# Side-chain changes at the interface of a minibinder with ribosomal protein bS6

The target, small ribosomal subunit protein bS6 from an Actinomycetes bacterium: MRHYEAVIIYDMAVDPQEIQVSLDKTLATISAFEGTPGSVDRWGRRTFAYEVNHKREGYYIIASFAGEPATVAELDRSLGIADEVVRHKIIRLPDNVVAARAASV

The starting design, a 64-residue minibinder: GEEERRYRRLTNLVNEVARKLRKEGLGTFKEVAKVLEEMPEYKEVKKYFDLIDIVELISEALNQ

This is the structural model for those sequences.
Amino acid sequence: MRHYEAVIIYDMAVDPQEIQVSLDKTLATISAFEGTPGSVDRWGRRTFAYEVNHKREGYYIIASFAGEPATVAELDRSLGIADEVVRHKIIRLPDNVVAARAASV
Amino acid sequence: GEEERRYRRLTNLVNEVARKLRKEGLGTFKEVAKVLEEMPEYKEVKKYFDLIDIVELISEALNQ
């Protein structure tokens, strides 16, 4: 099982309540596909280096999780078609970072 | 050409940040972003490459 961060960038035009519903669905998807959700960090509104889908900003949420290849594949698929999501990336955490965090308990 | 120079700057930045992160045992998205903001070269690189794409490249370097 590997550790990841899902970096999810929401459309600023979407109400915060709708963002929360979308995030809850994403966390449920992680659990349904052999994963374990971790922490959620609301990094907030940030501007892009260039225009993406006619937008220059988005609301960043960073959700850590542990998962299997199926977890990552389904998250990529579902986030890629979600209208409220401007952009996303699923980024693997380095093994040494994961080990250091576990040792600090 | 100019495009080649942009990619060279990006590659150099990615490698430098990855080396610094390895030394400090860091690698979460926010940690990478914070280190990037400290790098003088990032000011020029961010004009052409978005944060999330740069972080993905750095993470790949850290996982090698």

The site centred on the target's β-sheet, where V7, I9, W43, Y60, I62 and I91 offered a largely hydrophobic surface among the charged E5, D41, R87 and K89. It extended to the target's F48–V52 loop and its C-terminal segment from R92 onward. The binder met it mainly with helices 2 and 4 and the loops preceding them.

All structures and outcomes here were computed by modelling and rating the interface, and none was confirmed by experiment. Each candidate was made from the running best, initially the starting design, and compared with it.

## Helices 2 and 4 against the sheet

The first candidate, L51M, changed a helix 4 leucine that rested against target W43. It was predicted to bind much more weakly. The methionine lay against target F48 and Y60 instead, the binder shifted, and binder D50 lost its hydrogen bond and salt bridge. The branched leucine may have seated the helix in a way the longer, flexible methionine could not.

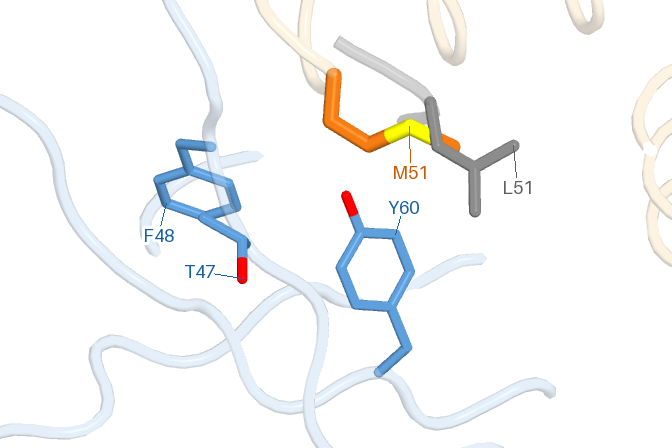
L51M near target T47, F48 and Y60, with the old binder laid onto the new pose, the old side chain gray, the new orange and target residues blue. Each close-up shows one of several predicted models, with close polar atoms joined by dashes; the discussion ignores those that don't recur across predictions.

D53G removed a helix 4 aspartate that hydrogen-bonded to target Y50 and formed a salt bridge with target R87. Predicted binding was about the same, and the change was not kept. Glycine only grazed R87, suggesting that these polar interactions brought little net benefit.

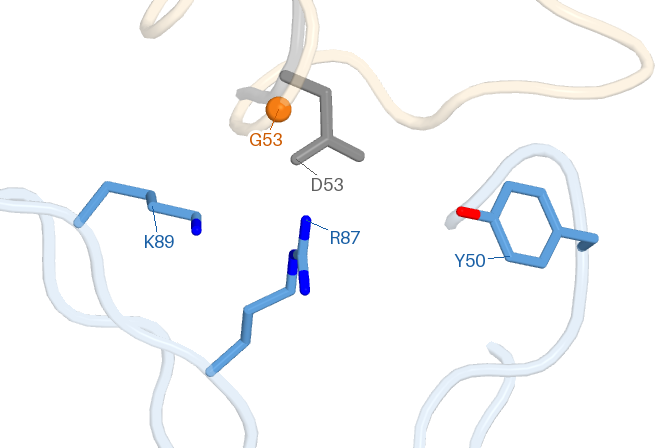
D53G beside target Y50, R87 and K89.

In helix 2, F29N replaced a ring that lay among target V7, W43, Y60 and I62, on a residue whose backbone hydrogen-bonded to target E5. This candidate was predicted to bind far more weakly. Asparagine kept the backbone bond and the W43 contact and added a hydrogen bond to E5, but no longer reached V7, Y60 or I62. The polar gain apparently could not repay the lost hydrophobic burial.

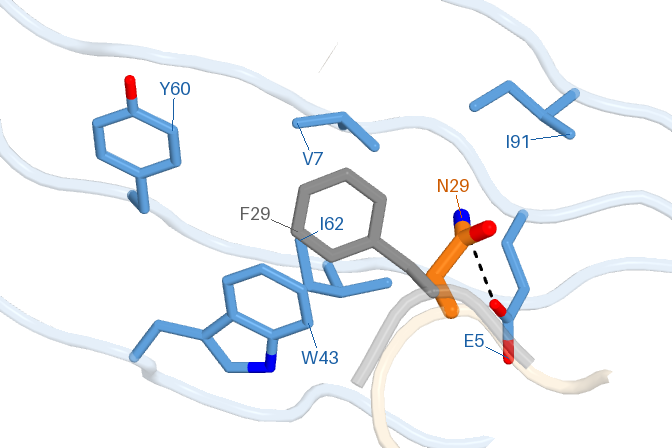
F29N among target E5, V7, W43, Y60 and I62.

S59F altered a helix 4 serine that hydrogen-bonded to the backbone of target R92. The result was predicted to bind more weakly. Phenylalanine met target I91 and P94, but its side chain could not make that bond, which may have been worth more than the added nonpolar contact.

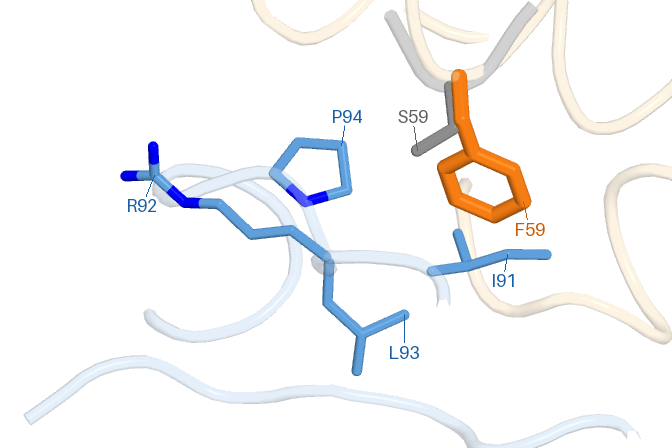
S59F alongside target I91, R92, L93 and P94.

D50G stripped the side chain from a binder loop residue that touched target F48, A49 and Y50, hydrogen-bonded to the A49 backbone and paired with target R87. It was predicted to bind more weakly. Glycine scarcely reached A49, and the binder shifted, bringing its R22 against the target's C-terminal segment. A side chain at position 50 probably helped to anchor the pose.

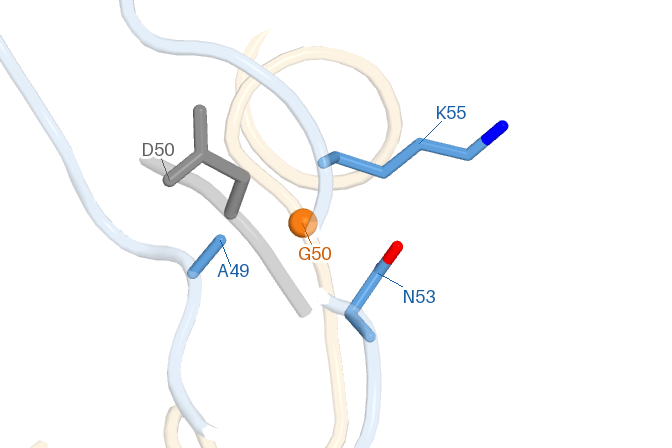
D50G near target A49, N53 and K55, with the old binder laid onto the new pose.

With S59W, tryptophan replaced the serine bonded to the target's R92 backbone. This candidate was predicted to bind much more weakly. The indole touched target I91 without preserving the hydrogen bond. Together, the two aromatic substitutions suggested that this edge of the sheet suited a small polar side chain.

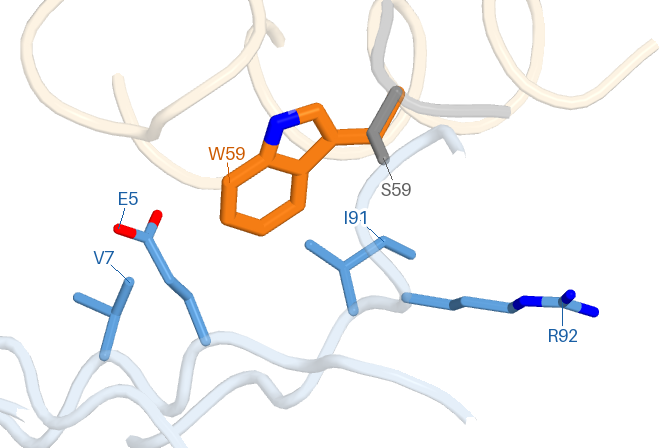
S59W near target E5, V7, I91 and R92.

F29V + A33G + I52L changed the helix 2 phenylalanine on the sheet, an alanine against target W43, and an isoleucine contacting target V7, I9, R87 and K89. The combination was predicted to bind more weakly. Valine no longer reached target Y60, glycine barely met W43, and leucine lost I9. Thinner hydrophobic contact was a plausible cause, although no single change could be blamed.

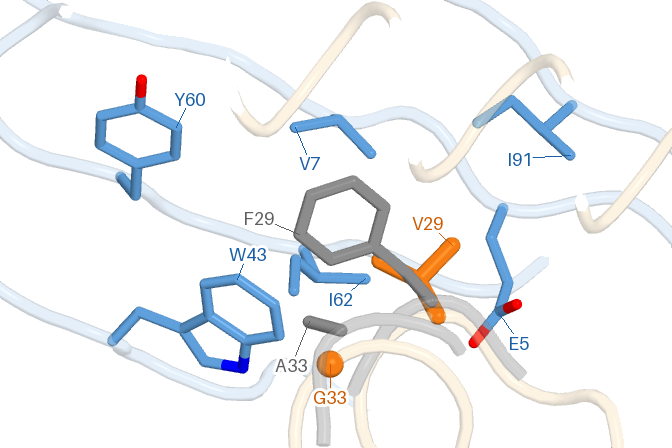
F29V + A33G with target V7, W43, Y60 and I62.

T28I + I52F + E56Q altered a loop threonine against target L93, the same isoleucine on the sheet, and a glutamate salt-bridged to target K89. The design was predicted to bind far more weakly. Binder I28 still met L93, F52 added target H88, and Q56 touched K89 without the charge pair. Binder F29 lost target Y60, so extra bulk at position 52 may have disturbed the fit, but its effect was not isolated.

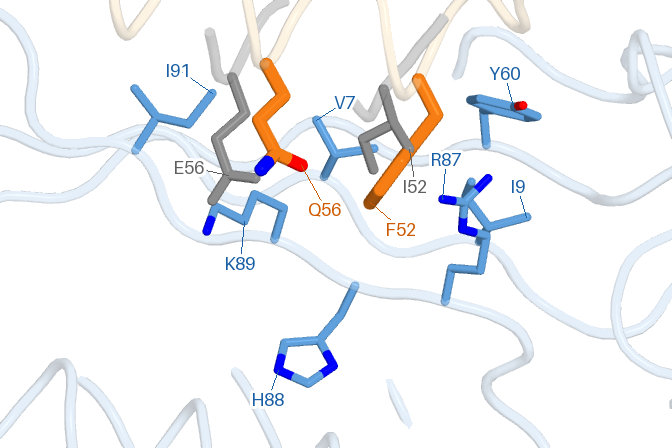
I52F + E56Q with target V7, I9, R87, H88 and K89.

## The binder's loops and helix 2

D50L put leucine in place of the aspartate that lay along target F48, A49 and Y50, bonded to the A49 backbone and paired with R87. The candidate was predicted to bind more tightly and became the running best. Leucine gave up those polar interactions, retained the loop contacts and reached target V52. Given the weaker prediction for glycine, this partly aromatic target loop seemed to reward hydrophobic bulk rather than mere removal of charge.

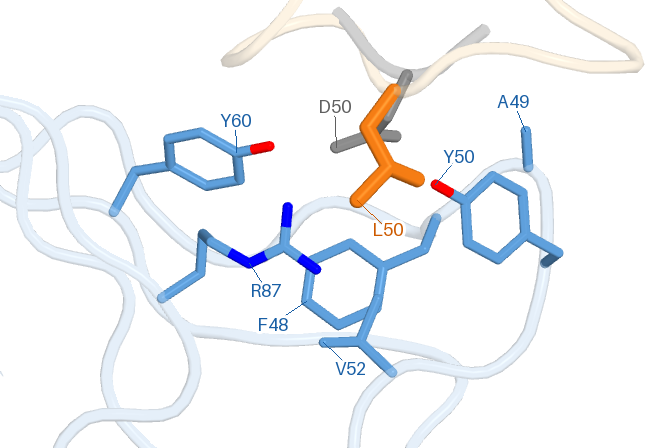
D50L against target F48, A49, Y50, V52 and R87.

On this background, G27A + E31D + A33G changed a loop glycine that grazed target L93 and V97, a glutamate paired with target R101, and the alanine on target W43. It was predicted to bind much more weakly. Binder A27 met target P94 and V97, and D31 kept the salt bridge, but G33 nearly left W43 and binder K30 lost its salt bridge to target D41. Helix 2 may have been unsettled, since glycine favors helices poorly, though any of the changes could have contributed.

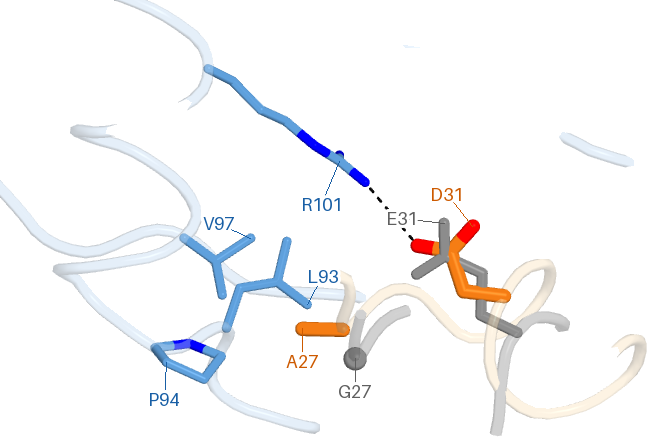
G27A + E31D near target L93, P94, V97 and R101.

F29N was then tried with L50 present, again removing the ring from target V7, W43, Y60 and I62. It was predicted to bind more weakly than the running best. Asparagine engaged only target E5 and W43, and binder K30 separated from target D41. The leucine at position 50 apparently could not substitute for covering the sheet.

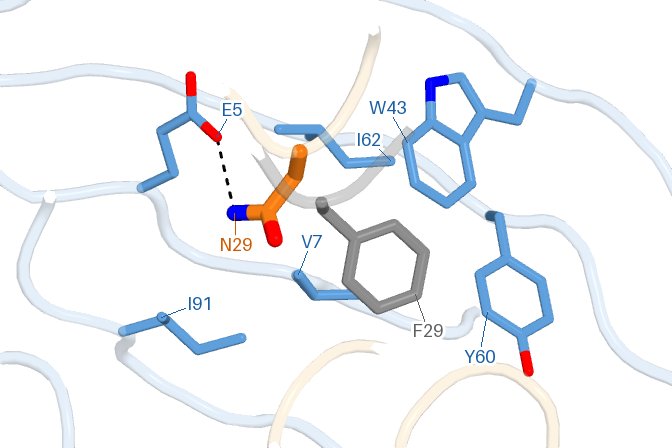
F29N with target E5, V7, W43, Y60, I62 and I91.

E16A + G25E + E41A replaced two binder glutamates that made no lasting target contact and a loop glycine at the fringe of target V97 and A100. Predicted binding was essentially unchanged, so the running best stood. Binder E25 settled against A100, a contact perhaps too peripheral to matter.

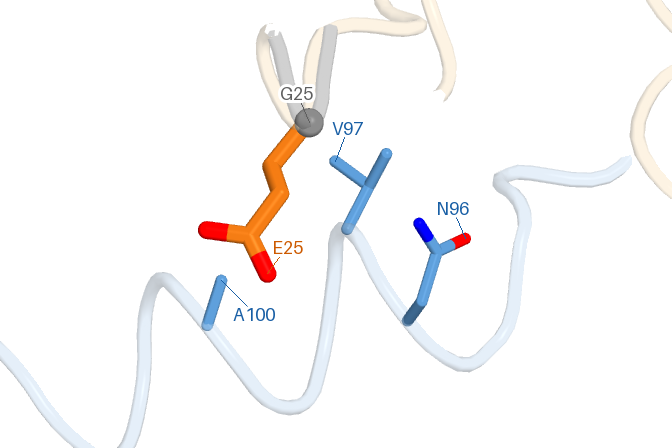
G25E near target N96, V97 and A100.

A33D introduced a charge where the binder's alanine met target W43. The candidate was predicted to bind about as tightly and was not retained. Aspartate still lay against the tryptophan, possibly because it preserved alanine's β-carbon while leaving its carboxylate in solvent.

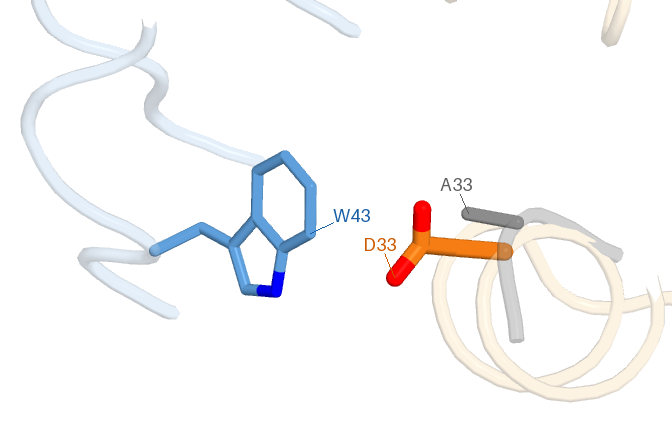
A33D beside target W43.

F29Y + K30T + L50M changed the phenylalanine on the sheet, a lysine that lay across target W43 and I62 and paired with D41, and the leucine on the target's F48–V52 loop. This design was predicted to bind far more weakly. Tyrosine exchanged target Y60 for I91, threonine hydrogen-bonded to D41 and W43 but lost the salt bridge and I62, and methionine lost target A49. Each loss could have mattered, and their shares could not be separated.

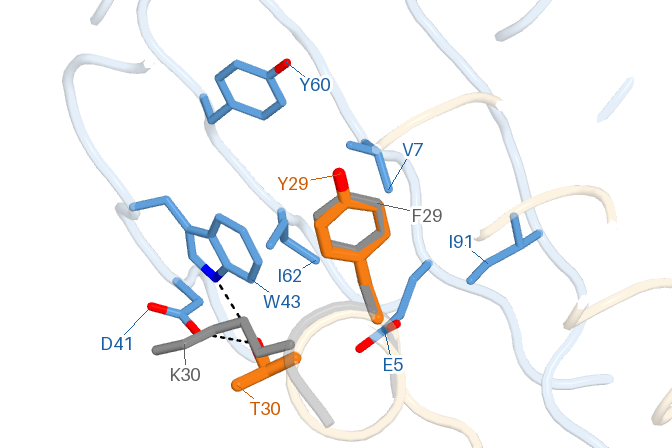
F29Y + K30T among target V7, D41, W43, Y60, I62 and I91.

## Helix 4 and the rim of the interface

L50D + V55I + N63R returned the leucine on the target loop to aspartate, enlarged a valine that skimmed target I91, and replaced an asparagine against target R92 and P94. It was predicted to bind much more weakly. Binder D50 regained its polar bonds but lost target V52, while I55 and R63 kept their predecessors' contacts. Undoing D50L probably contributed, and binder F29 and I52 also lost part of their hold on the sheet.

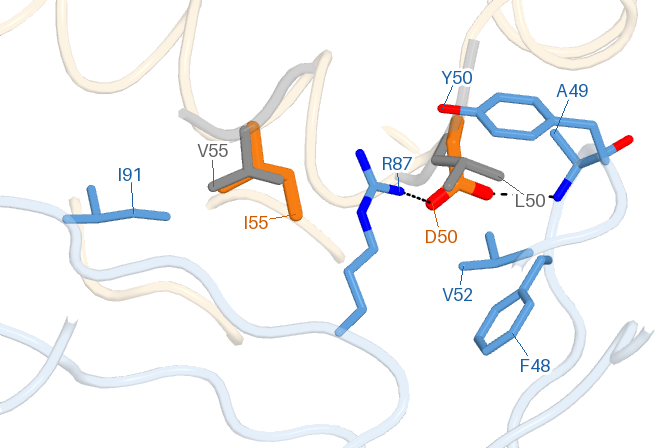
L50D + V55I with target F48, A49, Y50, V52, R87 and I91.

G25E + A33D + E56A changed the glycine near target V97 and A100, the alanine on target W43, and the glutamate paired with target K89. Predicted to bind more tightly, it became the running best, carrying these changes forward with L50. Binder E25 only brushed the target's C-terminal helix, D33 stayed on W43, and A56 touched K89 without a salt bridge. Binder S59 met target I91 and recovered its bond to the R92 backbone, although it had also done so with A33D alone. The earlier neutral results involving G25E and A33D pointed toward the small, helix-favoring alanine at 56, but E56A was never tested alone and the benefit may have required the combination.

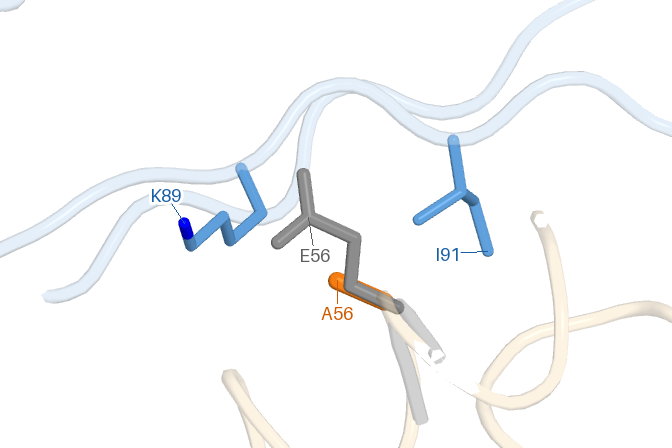
E56A beside target K89 and I91.

In helix 3, Y48H replaced a binder tyrosine in glancing contact with target A49 and Y50. Predicted binding stayed level, and the change was not adopted. Histidine merely grazed Y50, consistent with a position outside the main interface.

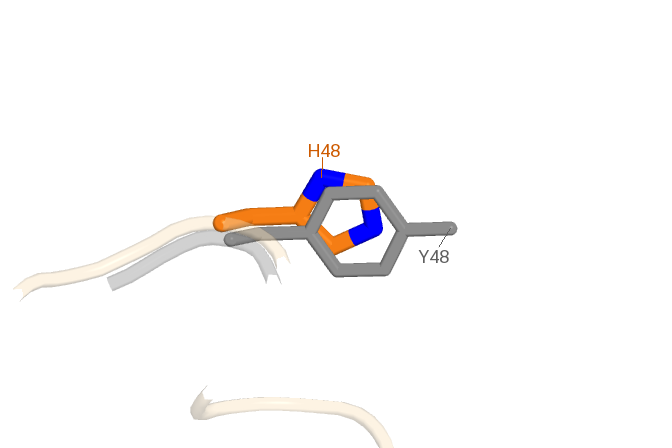
Y48H, with no target residue near enough to be drawn.

M39F + K46S + Y48H combined that change with replacements of a loop methionine lacking stable target contact and a lysine that skimmed target A49. The candidate was predicted to bind about as tightly as the running best, which remained in place. Binder F39 made no steady contact, and S46 and H48 stayed marginal, which probably explained the lack of effect.

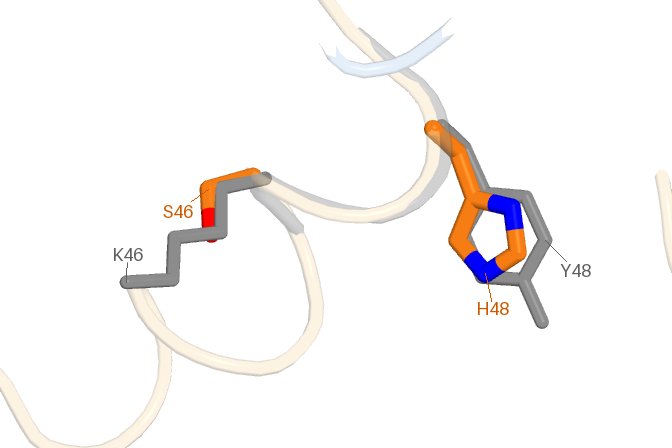
K46S + Y48H, with no target residue near enough to be drawn.

## The interface as a whole

The best design overall carried G25E + A33D + D50L + E56A. It was predicted to bind more tightly than the starting design, and its interface was modelled with confidence.

Its sequence: GEEERRYRRLTNLVNEVARKLRKEELGTFKEVDKVLEEMPEYKEVKKYFLLIDIVALISEALNQ

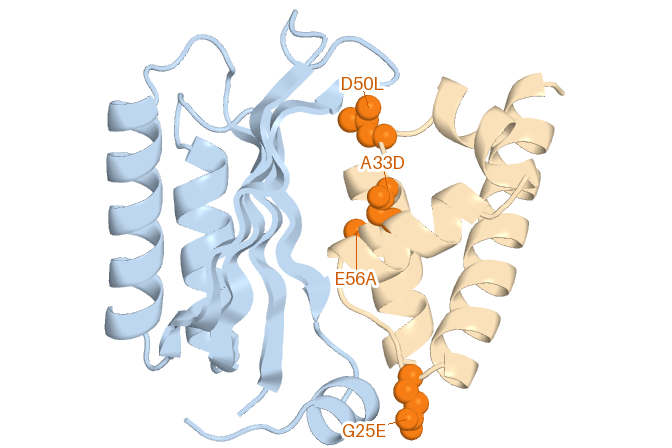
The final complex, with the target pale blue, the binder pale orange and side chains that differ from the start as orange spheres.

The predictions favored a binder that covered the target's sheet and adjoining loop with well-fitted hydrophobic side chains. That meant phenylalanine at binder position 29 over target V7, W43, Y60 and I62, leucine at 50 against the target's F48–V52 loop, and leucine at 51 beside W43. At position 59, a small serine able to bond to the target's R92 backbone was preferred to aromatic rings. Binder K30 and I52 also appeared worth preserving, although they were changed only in combinations.

Polar interactions were less uniformly valuable: those of binder D53 were dispensable in the predictions, and the best design did without the starting salt bridges at 50 and 56. Position 33 tolerated aspartate, and the changes tried in helices 1 and 3 made little difference. The predictions disfavored asparagine at 29, glycine at 50, methionine at 51 and aromatic bulk at 59, and, less certainly, glycine at 33.